# Substitutions in a minibinder against a PemK family protein

The target is a PemK family DNA-binding protein from Clostridium.

Target sequence: MGNSMIKEIDIKNFTKCKNCKKGDIFWHGQRDINPEITSIKVRPYIIIGRNNPKSKRILVSPVQKIDSYIENGKLKYPYHVALLQKDHKFLTKDSVVLLDQIYTISKEELYKENYMGTIKNLKDLDDAITYNFDLYESMLEGIKGLLSSYQSVHKEKYSRK

Starting binder sequence: LTEDERANNQKEFRPMELMSQIKDLVALLKAKGGEGASDEVVLSIVDQTRALIDEFESIMVLQ

Predicted starting complex, target first:
Amino acid sequence: MGNSMIKEIDIKNFTKCKNCKKGDIFWHGQRDINPEITSIKVRPYIIIGRNNPKSKRILVSPVQKIDSYIENGKLKYPYHVALLQKDHKFLTKDSVVLLDQIYTISKEELYKENYMGTIKNLKDLDDAITYNFDLYESMLEGIKGLLSSYQSVHKEKYSRK
Amino acid sequence: LTEDERANNQKEFRPMELMSQIKDLVALLKAKGGEGASDEVVLSIVDQTRALIDEFESIMVLQ
């Protein structure tokens, strides 16, 4: 009952994936330094960042079994994202995205044959990314500015509480 | 509250719950503003949103 999902595959005739996007999940693993060795161990990773056309790298986080990341039926930490098997049939079990583990990988290491699927809803992923990178300060400054503009227009007619 | 319910209420997820509520109120504010809602309705939403922002900032280590 370990949390990791691992398999060994042979990528000898695999086709590079050109059109990966945020929310896509791939089996991924590093190649042997010997280019003749095409058998690799792979684990699930989710793309968490933009596929920038002029970059050779892309940001990913691991996907693991959810078992030890839950307490009382709920995730323990807000930088983890639950992926329920019932919503993601390409998963063999309920899984979790570990957004506190962030890596770059070469896009050349993404293969079409290793594509698992795309997550159903980006909202939970985006909320956890926002939390993990602590992106709230500029967001709140924008919201406060918006509130002030509405208040400025409407304030003369009502007492403030 | 049970011990488990109190622990859940104090977990690190409260800031995410607050941010979700703040975003919902901002969306409501934009909708009511576009509908031409009364000043009372609009300012009430502004005040509620500010209160949630104050709570969020009081529990987050943002400063």

All structures and binding outcomes described here come from computation, not measurement.

## 1. L43S+I53D

When L43S+I53D is introduced into the starting design, the initial reference, predicted binding declines. Binder Leu43 lies against target Gln151, His154, Lys155 and Tyr158, whereas serine makes no lasting contact. Binder Ile53 meets target Leu140 and Lys144, which aspartate only grazes. Lost hydrophobic packing along the binder's second helix is a likely cause, and neither substitution is kept.

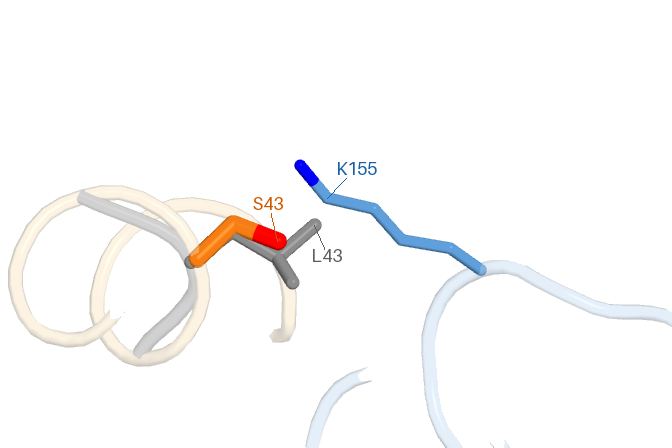
L43S near target Lys155, with the old binder overlaid on the new pose, the old side chain gray, the new one orange and the target residue blue. Each close-up shows one of several predicted models, with close polar atoms joined by dashes; the text follows the consensus of the predictions, so the two can differ.

## 2. F13D+F56Y

The sequence containing F13D+F56Y is predicted to bind about as tightly as the reference. The pose shifts, and binder Asp13 gives up phenylalanine's packing against the target loop from Leu75 to Pro78. Binder Tyr56 retains contact with target Tyr136 and Leu140 and adds a hydrogen bond to Glu137, which may compensate. The reference stands.

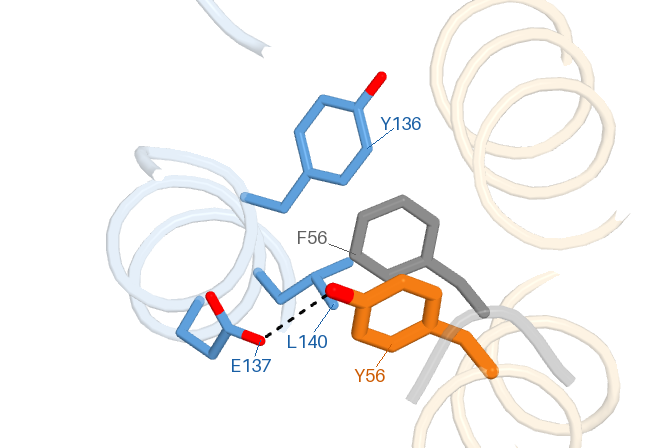
F56Y with target Tyr136, Glu137 and Leu140.

## 3. M16K+T49I

Against this target, M16K+T49I is predicted to be a better binder than the reference. In the binder's first helix, Lys16 keeps methionine's contacts with target Pro78 and Asp127, trades Tyr131 for Ala128, and hydrogen-bonds to the Pro78 backbone. Binder Ile49, like threonine, meets target Leu147, but offers a more hydrophobic surface. Either change could explain the gain, and this variant becomes the reference.

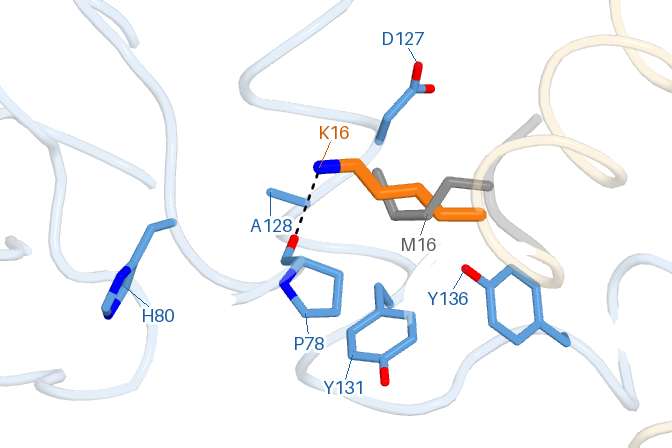
M16K with target Pro78, Asp127, Ala128 and Tyr131.

## 4. G34A+E40D

With G34A+E40D, the binder is expected to hold the target much as the reference does. Neither helical position makes sustained target contact before or after substitution, which fits the outcome. The pair is not retained.

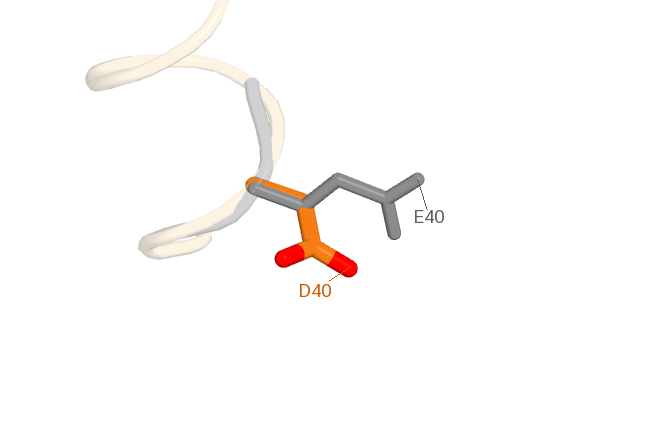
E40D, with no target residue close enough to draw.

## 5. A37K+D39S

If the binder takes on A37K+D39S, its predicted engagement is preserved. Binder loop position 37 only brushes target His154 with either side chain. Binder Ser39 reproduces aspartate's hydrogen bond to target His154 and its packing against His154 and Tyr158, suggesting that negative charge is dispensable here. The reference is unchanged.

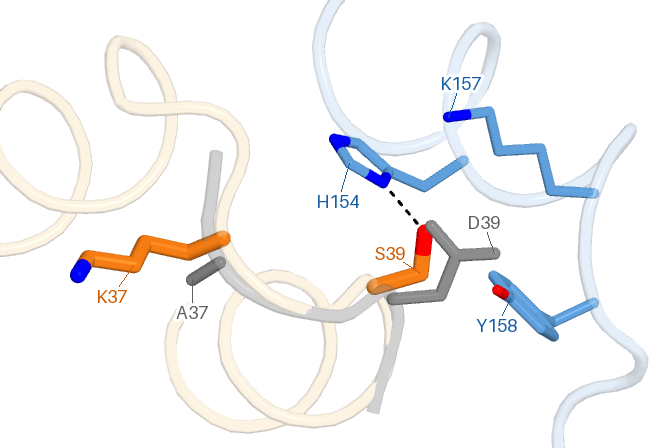
A37K+D39S with target His154, Lys157 and Tyr158.

## 6. V42I+Q63R

The modelled interaction of V42I+Q63R roughly keeps the strength of the reference. Binder Ile42 rests against target Tyr150 and His154 as valine does, and terminal position 63 has no stable contact in either form. The variant is set aside.

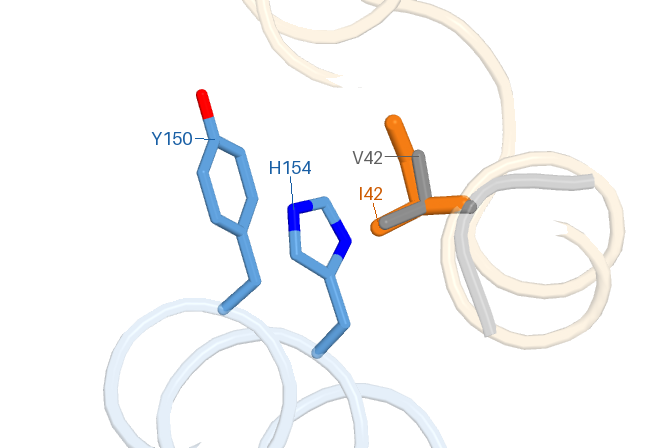
V42I with target Tyr150 and His154.

## 7. F13Y+D39R

When F13Y+D39R enters the reference, predicted binding declines sharply. Binder Tyr13 keeps phenylalanine's loop contacts, but Arg39 loses the hydrogen bond to target His154 and the packing against Tyr158. Binder Met19 also leaves target Met139. A long, positive side chain may fit poorly near target Lys157, although its effect is not isolated. Both substitutions are dropped.

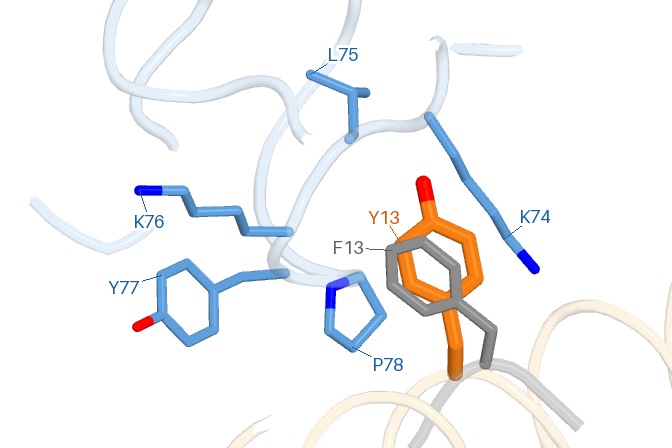
F13Y with the target segment from Lys74 to Pro78.

## 8. K16M+F56H

The sequence containing K16M+F56H binds with little change in computed tightness. Restoring binder Met16 removes the hydrogen bond to the target Pro78 backbone, while binder His56 preserves packing against target Tyr136 and Leu140. New contacts from binder Leu1, Arg6 and Asn9 to target Glu71 and Lys76 may offset the loss. The reference keeps Lys16 and Phe56.

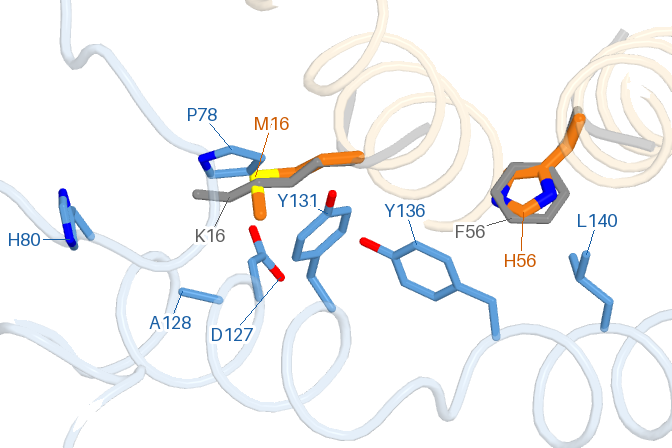
K16M+F56H with target Pro78, Tyr131, Tyr136 and Leu140.

## 9. V42Y+F56L

V42Y+F56L is predicted to be about as good a binder as the reference. Binder Tyr42 still meets target Tyr150 and His154, while binder Leu56 keeps target Leu140 but loses Tyr136. Binder Pro15 now packs against that tyrosine, and Asp24 forms a salt bridge with target Lys123, possibly balancing the change. Neither substitution is adopted.

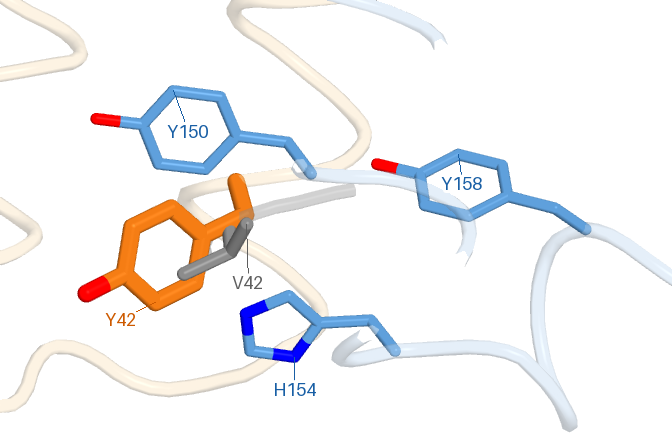
V42Y with target Tyr150, His154 and Tyr158.

## 10. D39E+V42A

With D39E+V42A, predicted binding resembles that of the reference. Binder Glu39 retains the hydrogen bond to target His154 and exchanges contact with Tyr158 for Lys157. Binder Ala42 loses most of valine's packing against target Tyr150 and His154, so bulk there appears optional, though new polar contacts from the first helix may compensate. The reference stands.

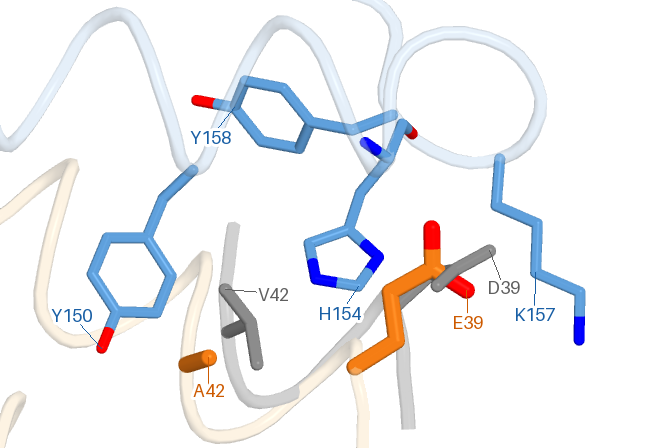
D39E+V42A with target Tyr150, His154, Lys157 and Tyr158.

## 11. R50V+I53T

If the binder acquires R50V+I53T, its engagement is expected to be preserved. Binder Val50 loses arginine's hydrogen bond to target Gln151 and most contact with Leu147. Binder Thr53 loses target Lys144 but stays against Leu140, which an uncharged, branched side chain may suit better than the aspartate of variant 1. The pair is not carried forward.

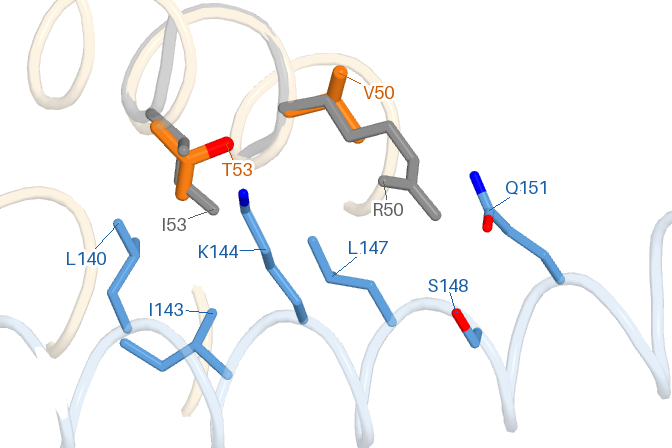
R50V+I53T with target Leu140, Lys144, Leu147 and Gln151.

## 12. D39L+E57Q

The modelled interaction of D39L+E57Q is far weaker than that of the reference. Leucine cannot make binder Asp39's hydrogen bond to target His154, and glutamine lacks the charge for binder Glu57's salt bridge to target Lys144. Either loss could matter, but no reliable bound structure emerges, so the new contacts are unknown. The variant is discarded.

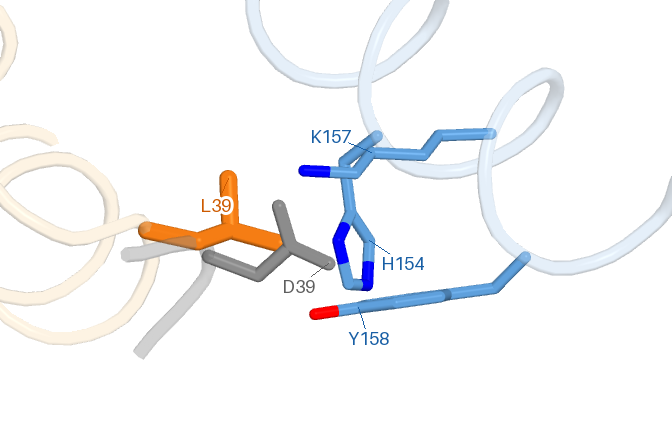
D39L with target His154, Lys157 and Tyr158.

## 13. F13Y+V42L

When F13Y+V42L is introduced, predicted binding declines. Binder Tyr13 keeps target Tyr77 and Pro78 but loses Leu75 and Lys76, while binder Leu42 keeps target Tyr150 but loses His154. Reduced packing at either site may be responsible, although Tyr13 retains those loop contacts in variant 7. Neither substitution is kept.

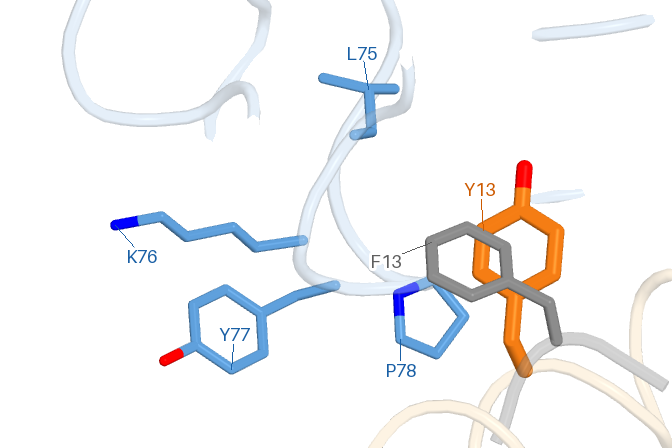
F13Y with target Leu75, Lys76, Tyr77 and Pro78.

## 14. P15R+Q63R

The sequence containing P15R+Q63R is predicted to bind more tightly. Binder Arg15 lies against target Tyr136, which proline scarcely reaches, and removing proline may also regularize the first helix. Binder Leu1, Arg6 and Asn9 gain contacts with target Tyr77, Glu71 and Lys76, respectively. Binder Arg63 makes no lasting contact and also appears in the neutral variant 6, so P15R is the likelier contributor, though it is not tested alone. This variant becomes the reference.

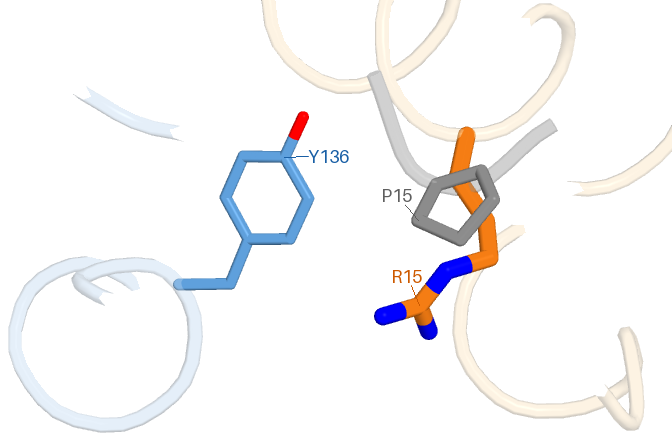
P15R with target Tyr136.

## 15. I22A+V46S

I22A+V46S is computed to be about as good a binder as the new reference. Binder Ala22 largely withdraws from target Ile143, and binder Ser46 gives up valine's packing against target Leu147 and Gln151. A salt bridge appears between binder Asp39 and target Lys157, but the contacts do not clearly explain the tolerance. The reference is unchanged.

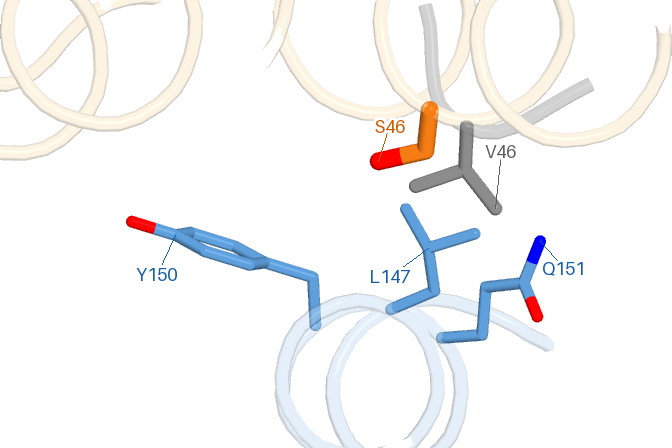
V46S with target Leu147, Tyr150 and Gln151.

## 16. V42Y+R50Y

With V42Y+R50Y, the binder is predicted to hold the target more loosely. Binder Tyr42 keeps target Tyr150 and His154, and binder Tyr50 keeps target Leu147 and a hydrogen bond to Gln151. However, binder Leu43 loses target Gln151 and His154. Since V42Y is tolerated in variant 9, the ring at position 50, or both rings together, may crowd this patch. The pair is rejected.

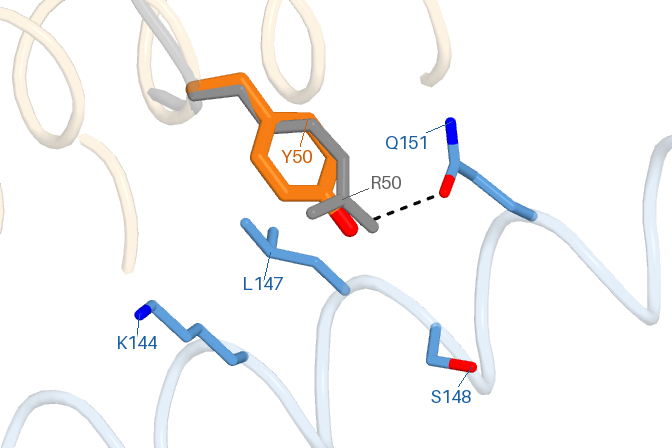
R50Y with target Lys144, Leu147, Ser148 and Gln151.

## Final design and target preferences

The best design is variant 14, which carries P15R+M16K+T49I+Q63R. It is predicted to bind far better than the starting design, with a confidently modelled interface.

Final binder sequence: LTEDERANNQKEFRRKELMSQIKDLVALLKAKGGEGASDEVVLSIVDQIRALIDEFESIMVLR

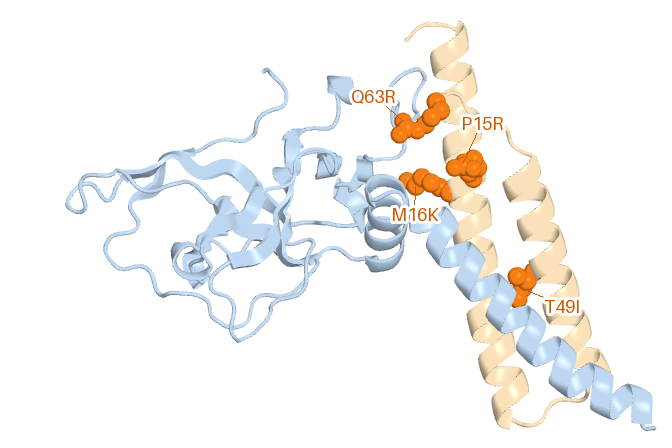
The final complex, with the target pale blue, the binder pale orange and side chains that differ from the start as orange spheres.

The predictions favor two binder helices that present a hydrophobic face, including Met19, Leu43, Ile49, Ile53 and Phe56, to the target's helical surface from Tyr136 to His154. On the first helix, they favor binder Arg15 against target Tyr136 and binder Lys16 bonding to the target Pro78 backbone, with binder Phe13 on the same loop. Salt bridges join binder Lys23, Asp24 and Glu57 to target Asp127, Lys123 and Lys144, respectively. Binder position 39 fares best with a hydrogen-bond partner for target His154, whether aspartate, serine or glutamate, while positions 42 and 56 accept several side chains.

Because substitutions come in pairs, the cautions apply to combinations. The predictions disfavor stripping packing from binder positions 43 and 53 together, removing the polar contacts at 39 and 57 together, placing tyrosine at both 42 and 50, and pairing Tyr13 with either Arg39 or Leu42.